# Mutating an antibody Fv against the penicillinase repressor

The target was the penicillinase repressor from the Terrabacteria group.

Target sequence: MNYTHGSLENHIMNVVWALEEDNQDVNICVNTVLEKMNGNGSTRAYTTVKTVMDRLVNKELLTRYKIGKKFCYKSTSSRMQMGKLAIQKLASQYFRNDLGSLAKTVEKEFNQTL

Starting Fv, numbered sequentially along each chain: VH: QVQLQESGPGLVKPSETLSLTCTVSGGSIDSIVASWGWIRQPPGKGLEWIGSINFLETTYYNPSLKSRVTISVDTSKNQFSLKMNSMTAADTAVYYCARILNLTSPKSDEGITFLFQYWGQGTLVTVSS VL: QSALTQPPSVSGAPGQRVAISCTGSSALIGAGKYVHWYQQLPRTAPKLLIYGNKLRPSGVPDRFSGSQSGTSASLVITGLQPEDEADYFCQSSESSLGRVVFGTGTKVTVL

A model of the two together, with the target as the first chain:
């Protein structure tokens, strides 16, 4: 499986997507993400968030660019597009590329929790 | 950090099939955010996109070359390949493989732009008798 | 066939500013479409220089900048250096067709 994220990676990606959904021209730095994750107080260190964000760049879920001397980050794919790609990957791996079978399995296995 | 290396013959006879392989290291070939492409450049000329393949093995080809090009992937070897039939002297070029990052616009779900992020060093293929 | 047109060559003295235009149809350059730029030093492979019209990856000097307006994109090099002598290509995509188009290329000469 080549589409697996740690819990902190998932949290950071969802923060990045939320910031981009609010303002598509936003420049996101490590402090932007840190502040959003921790509200007014911080329970995560700057260096921890930076390390994970740079790991997400190495995994190509983020791209990194500079404004002046500051590194900024952009998601490679929108939340919706990433979801669509993940669904197509699951269909390819386990459902013989049949999205209908995937949808039927989701309905059958999880309908009672709706 | 992803590196790409072309391999294959440097000389091909007219009418024969070119077969090139690109070996990918420092990253997985089956990334859902990536595609893999071939580009060529005749000596002293510009860049011509040949085709691309994504993680679903969906292929896209330059319409001018489509009838004689096949791109395939071998995930077990972390490689992708180009085959081009019916080679002529006009096909003499440096052939590059590349990793393509599939970017979306945050404002629009209308499409993917293709960013040629990393390139191999290129291999010269000469078509001569 | 869709094309991206660049001037064949531009030149400048060290320290000067040069600009490279890239023009195309609205199918290739415009709102919601991204132009990328590649630098090709002599006898080397192209390298990514600017993406998403204006974003500069790590390791690219800030004297390189990109912009887009209408059906035209521009790459600007300020403070021109001898090592900037290279070919420069713009590139765009027609995503509905999965098609890639490279510009005609511009040779930058440092005098």
């Amino acid at each position: 499986m080549n589409y697996t994220h740690g819990s902190l990676e998932n949290h950071i990606m969802n923060v990045v997507w939320a910031l981009e959904e609010d303002n598509q021209d936003v420049n996101i730095c490590v402090n932007t993400v840190l502040e959003k994750m921790n509200g007014n107080g911080s329970t995560r260190a700057y260096t921890t968030v930076k390390t994970v964000m740079d790991r997400l760049v190495n995994k190509e879920l983020l791209t990194r660019y500079k404004i002046g001397k500051k590194f900024c980050y952009k998601s490679t794919s929108s939340r919706m597009q990433m979801g669509k790609l993940a669904i197509q990957k699951l269909a390819s791996q386990y459902f013989r590329n049949d999205l209908g079978s995937l949808a039927k399995t989701v309905e059958k296995e999880f309908n009672q929790t709706l | 950090q992803v590196q790409l290396q072309e391999s294959g013959p440097g000389l091909v006879k007219p009418s024969e099939t070119l077969s090139l392989t690109c070996t990918v290291s420092g990253g997985s070939i089956d990334s859902i955010v990536a595609s893999w492409g071939w580009i060529r450049q005749p000596p002293g000329k510009g860049l011509e996109w040949i085709g691309s393949i994504n993680f679903l093995e969906t292929t896209y080809y330059n319409p001018s070359l489509k009838s004689r090009v096949t791109i395939s992937v071998d995930t077990s070897k972390n490689q992708f390949s180009l085959k081009m039939n019916s080679m002529t002297a006009a096909d003499t070029a440096v052939y590059y493989c590349a990793r393509i990052l599939n970017l979306t616009s945050p404002k629009s779900d209308e499409g993917i732009t293709f960013l040629f992020q990393y390139w191999g060093q290129g291999t010269l293929v000469t078509v001569s008798s | 066939q869709s094309a991206l047109t660049q001037p064949p060559s531009v030149s400048g003295a060290p320290g000067q500013r040069v600009a490279i235009s890239c023009t195309g149809s609205s199918a290739l350059i415009g709102a919601g479409k991204y132009v990328h730029w590649y630098q090709q030093l002599p006898r080397t492979a192209p390298k990514l220089l600017i993406y998403g019209n204006k974003l500069r990856p790590s390791g690219v000097p800030d004297r390189f900048s990109g912009s887009q307006s209408g059906t035209s994109a521009s790459l600007v090099i300020t403070g021109l250096q001898p090592e900037d002598e290279a070919d420069y290509f713009c590139q765009s995509s027609e995503s509905s067709l999965g098609r890639v188009v490279f510009g005609t290329g511009t040779k930058v000469t440092v005098l």

Every structure and binding effect described here was computed, and none was measured.

## H:T104I

H:T104 sat in CDR-H3 (H: and L: mark the antibody's heavy and light chains, and target residues have no prefix). It made a backbone-to-backbone hydrogen bond with T76, bonded to the backbone of S78 and rested against Q81.

Isoleucine here was computed to be unfavorable, and the complex could not be placed reliably. It keeps threonine's branching but lacks the hydroxyl, which probably suited the exposed backbone of this target loop. The starting design remained the incumbent, the best so far.

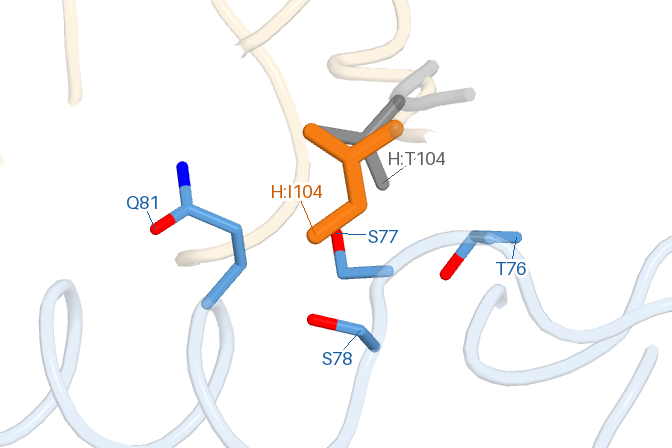
H:T104I near T76, S77, S78 and Q81, with the old side chain in gray, the new one in orange and target residues in blue. The close-ups each come from a single predicted structure, whose polar contacts are dashed; only those that persist from model to model count as bonds in the text.

## L:R56Y

In CDR-L2, L:R56 hydrogen-bonded to K66, backbone to backbone. The switch to tyrosine was computed to be neutral and was not kept.

The tyrosine only grazed R64, Y65 and K66, while H:D109 gained a salt bridge with K84 elsewhere. Either that offset the lost bond, or the bond contributed little.

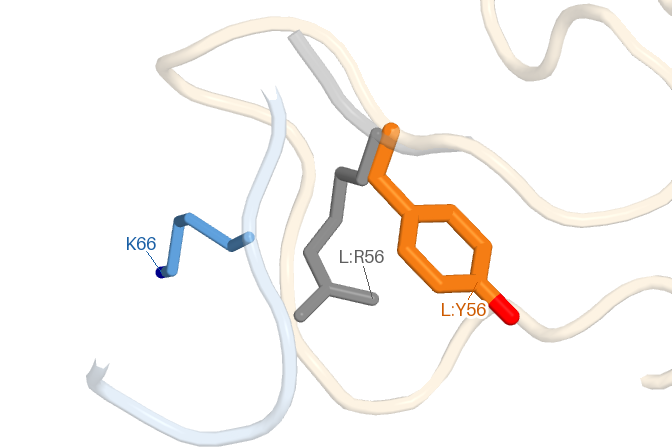
L:R56Y beside target K66.

## H:D30G and H:S31Y

These mutations changed neighbors in CDR-H1, where H:D30 brushed K89 and H:S31 had no lasting contact. Together they were computed to be unfavorable.

No dependable binding geometry emerged. Glycine may have loosened the loop, or tyrosine may have crowded it, but the pairing left the cause open.

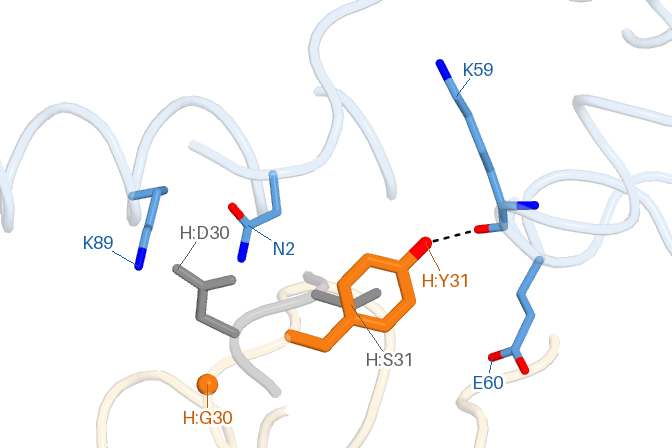
H:D30G and H:S31Y with target N2, K59, E60 and K89.

## H:V33K and H:Q117D

H:V33 in CDR-H1 lay against E60, T76 and M82, and H:Q117 in CDR-H3 hydrogen-bonded to E60. The variant was computed to be unfavorable, with an uncertain pose.

Lysine brought a long, charged side chain to a partly hydrophobic spot, while aspartate put negative charge where E60 had found a partner. Either could have been responsible.

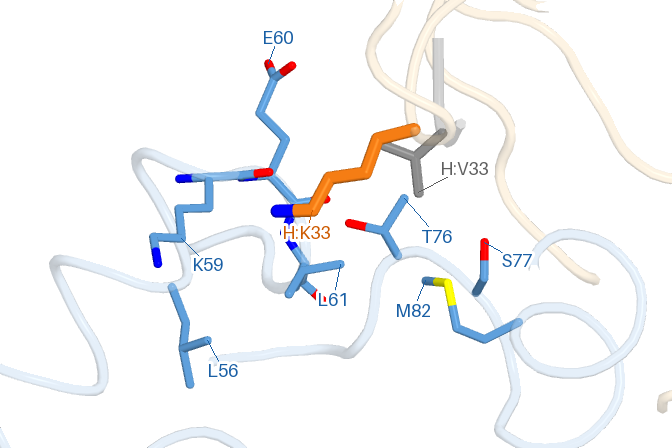
H:V33K laid onto the earlier design's pose, near target K59, E60, L61, T76 and M82.

## H:D30T and H:I112V

This variant altered H:D30, at the fringe of K89, and CDR-H3's H:I112, which leaned on Q81. Its effect was computed to be neutral, so the incumbent stayed.

Threonine found no regular partner, and valine still reached Q81. H:L101 and H:Q117 both lost their contacts with E60. Apparently a smaller hydrophobe sufficed at H:112, and the H:Q117 hydrogen bond was dispensable.

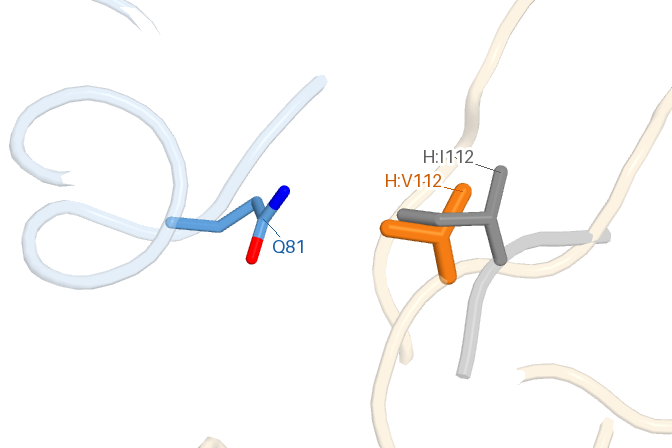
H:I112V beside target Q81.

## H:L103S

H:L103 in CDR-H3 packed against T76. Shrinking it to serine was computed to be unfavorable and left the binding mode unresolved.

A small polar side chain cannot cover the same surface as leucine, so nonpolar bulk probably helped seat this part of the loop.

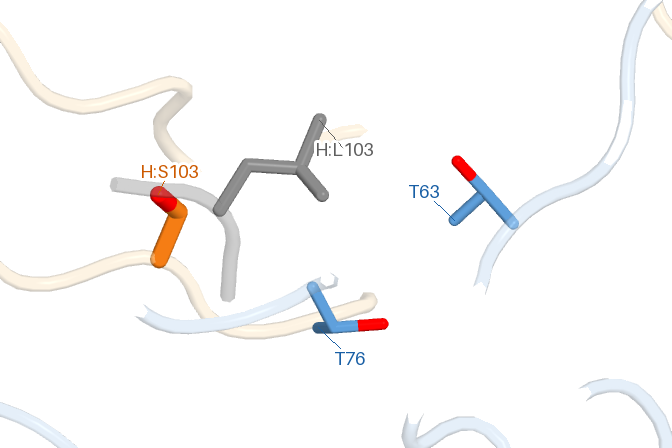
H:L103S laid onto the earlier design's pose, with target T63 and T76.

## H:F55E

The ring of H:F55 in CDR-H2 lay on L85 and K89, both in a target helix. Glutamate was computed to be about neutral, though the uncertain pose made this a doubtful tie. It was not adopted.

Attraction to K89 might have made up for lost hydrophobic packing, but no reliable contacts were available to support that idea.

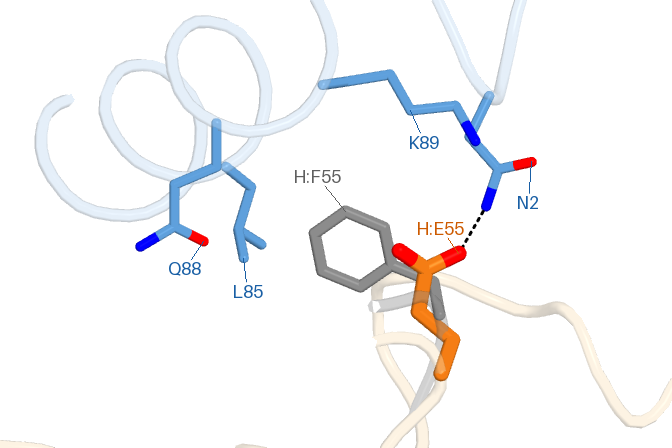
H:F55E near target L85, Q88 and K89.

## H:L56I and H:L101Y

H:L56 in CDR-H2 touched Q88, and H:L101 in CDR-H3 sat against E60 and T76. Replacing both leucines was computed to be unfavorable.

The model offered no trustworthy placement. Tyrosine may have been too large for the space beside E60, though isoleucine's different branching could also have disturbed the fit.

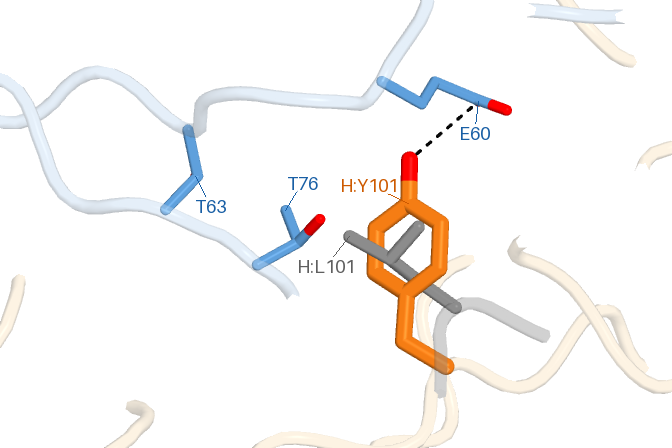
H:L101Y among target E60, T63 and T76.

## H:D30W and H:P106Y

Large aromatics replaced H:D30, which skimmed K89, and H:P106, which met Q24 from the middle of CDR-H3. This combination was computed to be unfavorable, and its pose was unreliable.

Removing proline may have relaxed a useful bend, or either new ring may have lacked room.

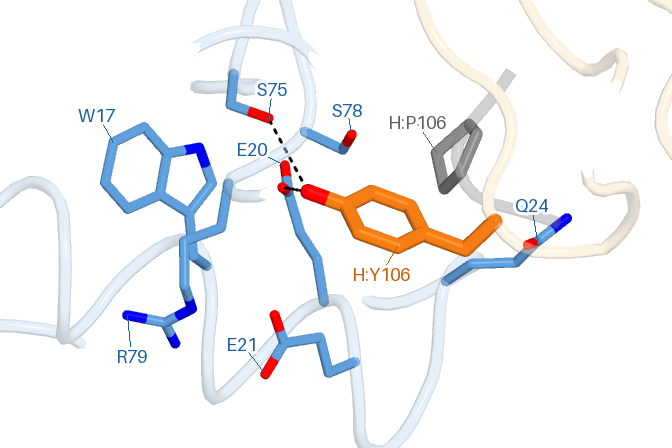
H:P106Y near target W17, E20, E21 and Q24.

## H:N54D and H:N102P

H:N54 in CDR-H2 had no consistent target contact, and H:N102 in CDR-H3 only brushed T76 and S77. The pair was computed to be favorable and became the new incumbent.

Aspartate still had no partner, and proline touched the same residues just as lightly. Elsewhere, H:S31 gained a hydrogen bond to E60, while H:V33, H:L101 and H:L103 came off T76, with H:L103 now lying against K74. Proline may have stiffened CDR-H3 in a useful shape, or aspartate may have complemented the lysine-rich target from a distance. Neither was tested alone.

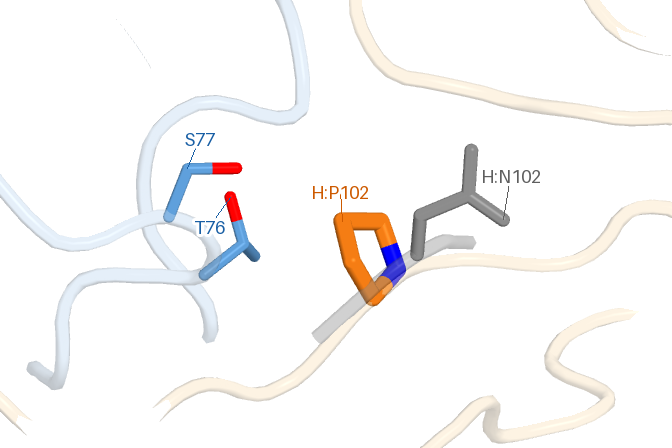
H:N102P beside target T76 and S77.

## H:V33H

In the new incumbent, H:V33 contacted E60 and M82. Histidine at this position was computed to be unfavorable.

The ring kept both contacts and added Y3 and L61, and H:L101 and H:L103 returned to T76. However, the hydrogen bonds from H:S31 to E60 and from L:R56 to K66 disappeared. The larger, more polar residue seemed to shift the whole Fv, so touching more of the target did not mean fitting it better.

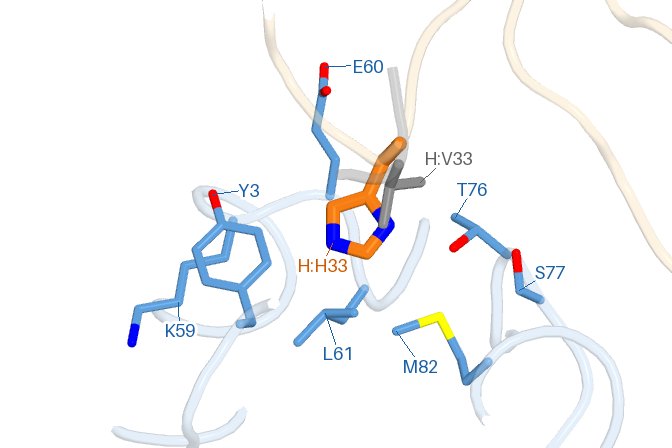
H:V33H with target Y3, E60, L61 and M82.

## H:F114N and L:R99I

Neither H:F114 in CDR-H3 nor L:R99 in CDR-L3 held a steady contact with the target. Changing them together was computed to be unfavorable.

The replacements also stayed clear of it. H:L103 regained T76 and L:Y51 picked up Y65, while H:L101 lost E60. These shifts suggested an indirect effect on how the loops were supported.

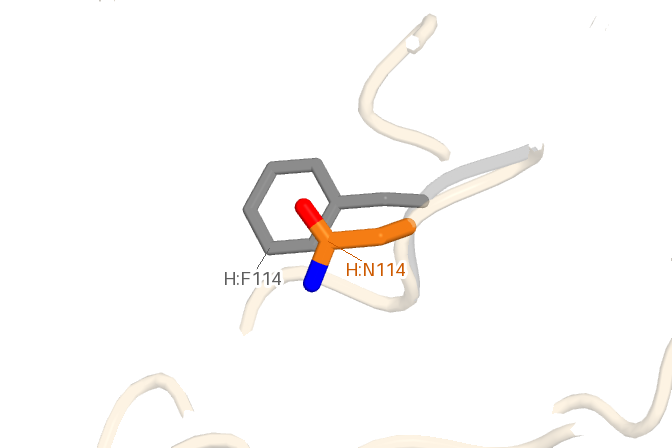
H:F114N, with no target residue close enough to draw.

## H:F114N

This variant changed only H:F114, which made no regular target contact, and left L:R99 intact. It was computed to be strongly unfavorable, with no credible pose.

The phenylalanine probably supported CDR-H3 through packing within the antibody, a job asparagine is poorly suited to. The milder loss in the preceding pair hinted that L:R99I had partly compensated, though the contacts did not show how.

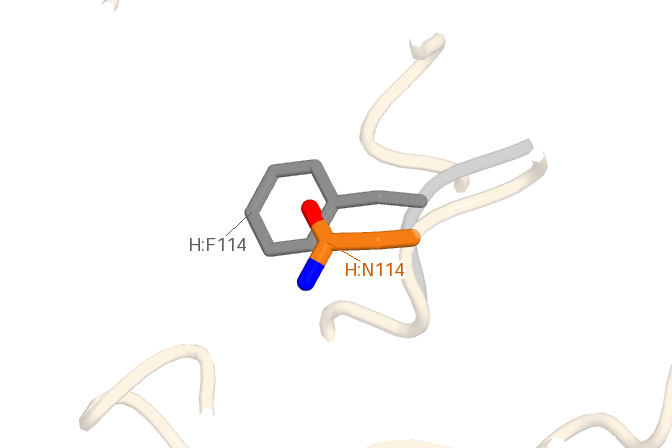
H:F114N as a single mutation, with no target residue within drawing range.

## H:L103P and H:D109E

Both sites were in CDR-H3, with H:L103 resting on K74 and H:D109 just reaching M80. The variant was computed to be strongly unfavorable and could not be positioned with confidence.

Proline removed leucine's reach and constrained the backbone right beside H:T104. That made it the likelier culprit, in keeping with the earlier serine result, but the longer acid at H:109 could not be excluded.

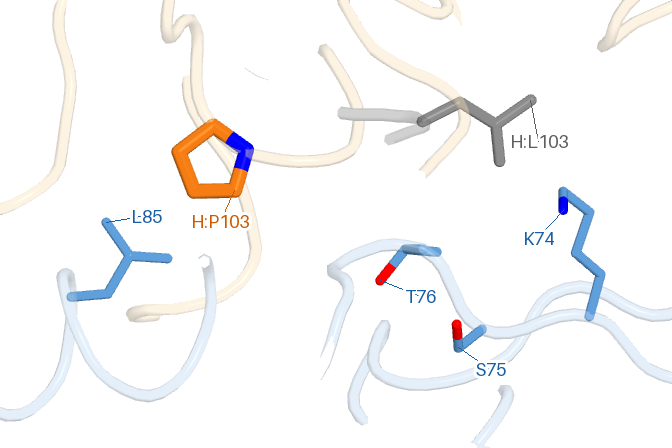
H:L103P laid onto the earlier design's pose, near target K74, S75, T76 and L85.

## H:P102V and L:S58G

H:P102 lightly touched T76 and S77, and L:S58 in CDR-L2 grazed K66 and F71. Mutating both was computed to be strongly unfavorable.

The binding geometry became uncertain. Each change allowed more backbone freedom, so the result was consistent with a structural role for the proline, without proving one.

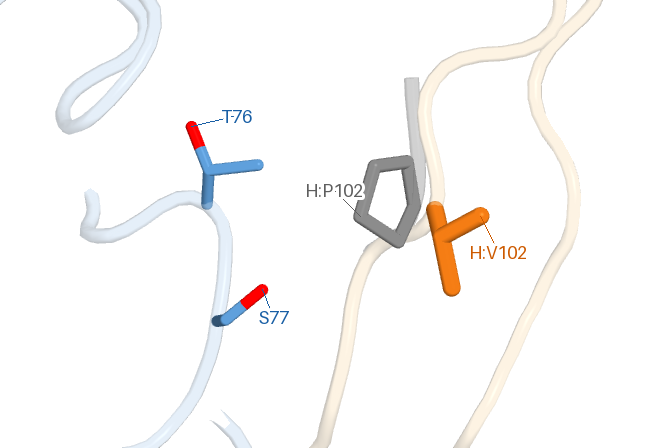
H:P102V beside target T76 and S77.

## H:W36S

H:W36, at the end of CDR-H1, had no persistent contact with the target. Serine here was computed to be strongly favorable, and this variant took over as the incumbent.

The serine made no steady contact either. H:D109 settled onto M80, while H:S31 and H:V33 both let go of E60. Those changes did not explain so large a gain. Removing a bulky ring may have let the heavy-chain loops adopt a better arrangement.

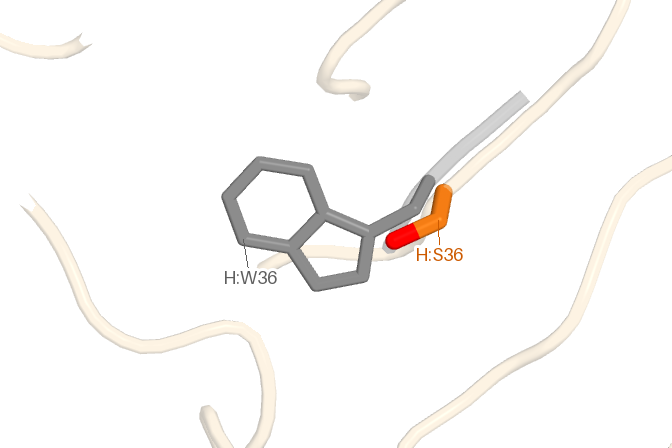
H:W36S, with no target residue near enough to show.

## H:V33E and H:K107L

By now H:V33 packed only against M82, while H:K107 in CDR-H3 lay along E21 and hydrogen-bonded to its backbone. The double mutation was computed to be strongly unfavorable, and no convincing pose was found.

Glutamate placed a charge beside hydrophobic M82 and near acidic E60. Leucine removed a positive charge from the neighborhood of E20 and E21. Both were plausible liabilities, and their effects could not be separated.

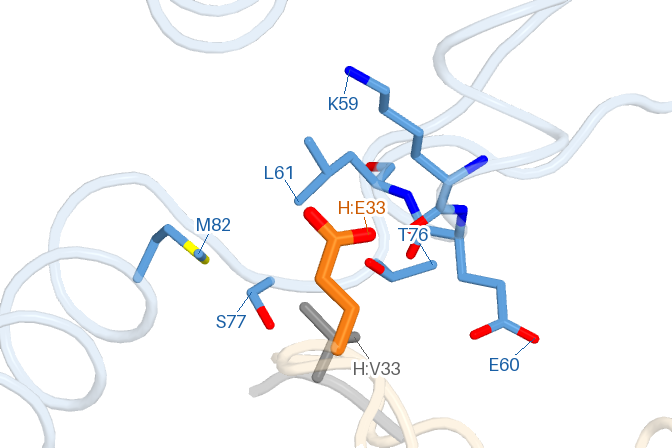
H:V33E laid onto the earlier design's pose, near target E60, L61, T76 and M82.

## The resulting design

The best design carried H:N54D, H:N102P and H:W36S. It was computed to be far more favorable than the start, with moderate confidence in its modelled interface.

Its sequence: VH: QVQLQESGPGLVKPSETLSLTCTVSGGSIDSIVASSGWIRQPPGKGLEWIGSIDFLETTYYNPSLKSRVTISVDTSKNQFSLKMNSMTAADTAVYYCARILPLTSPKSDEGITFLFQYWGQGTLVTVSS VL: QSALTQPPSVSGAPGQRVAISCTGSSALIGAGKYVHWYQQLPRTAPKLLIYGNKLRPSGVPDRFSGSQSGTSASLVITGLQPEDEADYFCQSSESSLGRVVFGTGTKVTVL

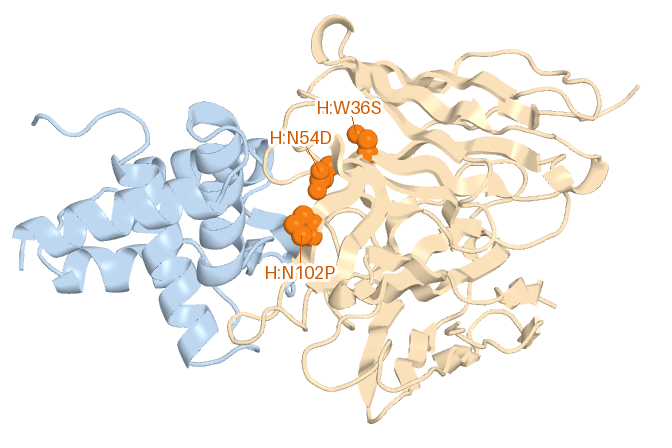
The whole final complex, with the target in pale blue, the binder in pale orange and side chains that differ from the start as orange spheres.

## What this target wants

The predictions favored a CDR-H3 fitted closely to the target's T76–S78 loop. That meant a small hydrogen-bonding threonine at H:104, leucine's nonpolar bulk at H:103 against K74, and probably proline at H:102 against T76. Around this core, H:R99 formed a salt bridge with E60, H:L101 packed beside it, and H:P106 and H:K107 met the patch around E21. Support for these outer positions was weaker, since they were mutated only in pairs or not at all.

Along the helical stretch from M80 to K89, the modelled contacts were mostly hydrophobic. H:I32 covered M82, L85 and K89, H:V33 sat on M82, H:L56 met Q88, and either isoleucine or valine at H:112 reached Q81. Compact valine fared best at H:33, while the need for an aromatic at H:55 remained unsettled.

The light chain addressed the target's strands. L:Y34 and framework L:Y51 hydrogen-bonded to K74 and T63, L:L55 packed against Y65 and K74, and L:R56 bonded to the K66 backbone, although tyrosine was tolerated there.

The predictions argued against larger polar or charged residues at H:33, serine at H:103 and isoleucine at H:104. They also gave weight to positions with no steady target contact, favoring phenylalanine over asparagine at H:114 and serine over tryptophan at H:36, probably because of how those residues shaped the binding loops.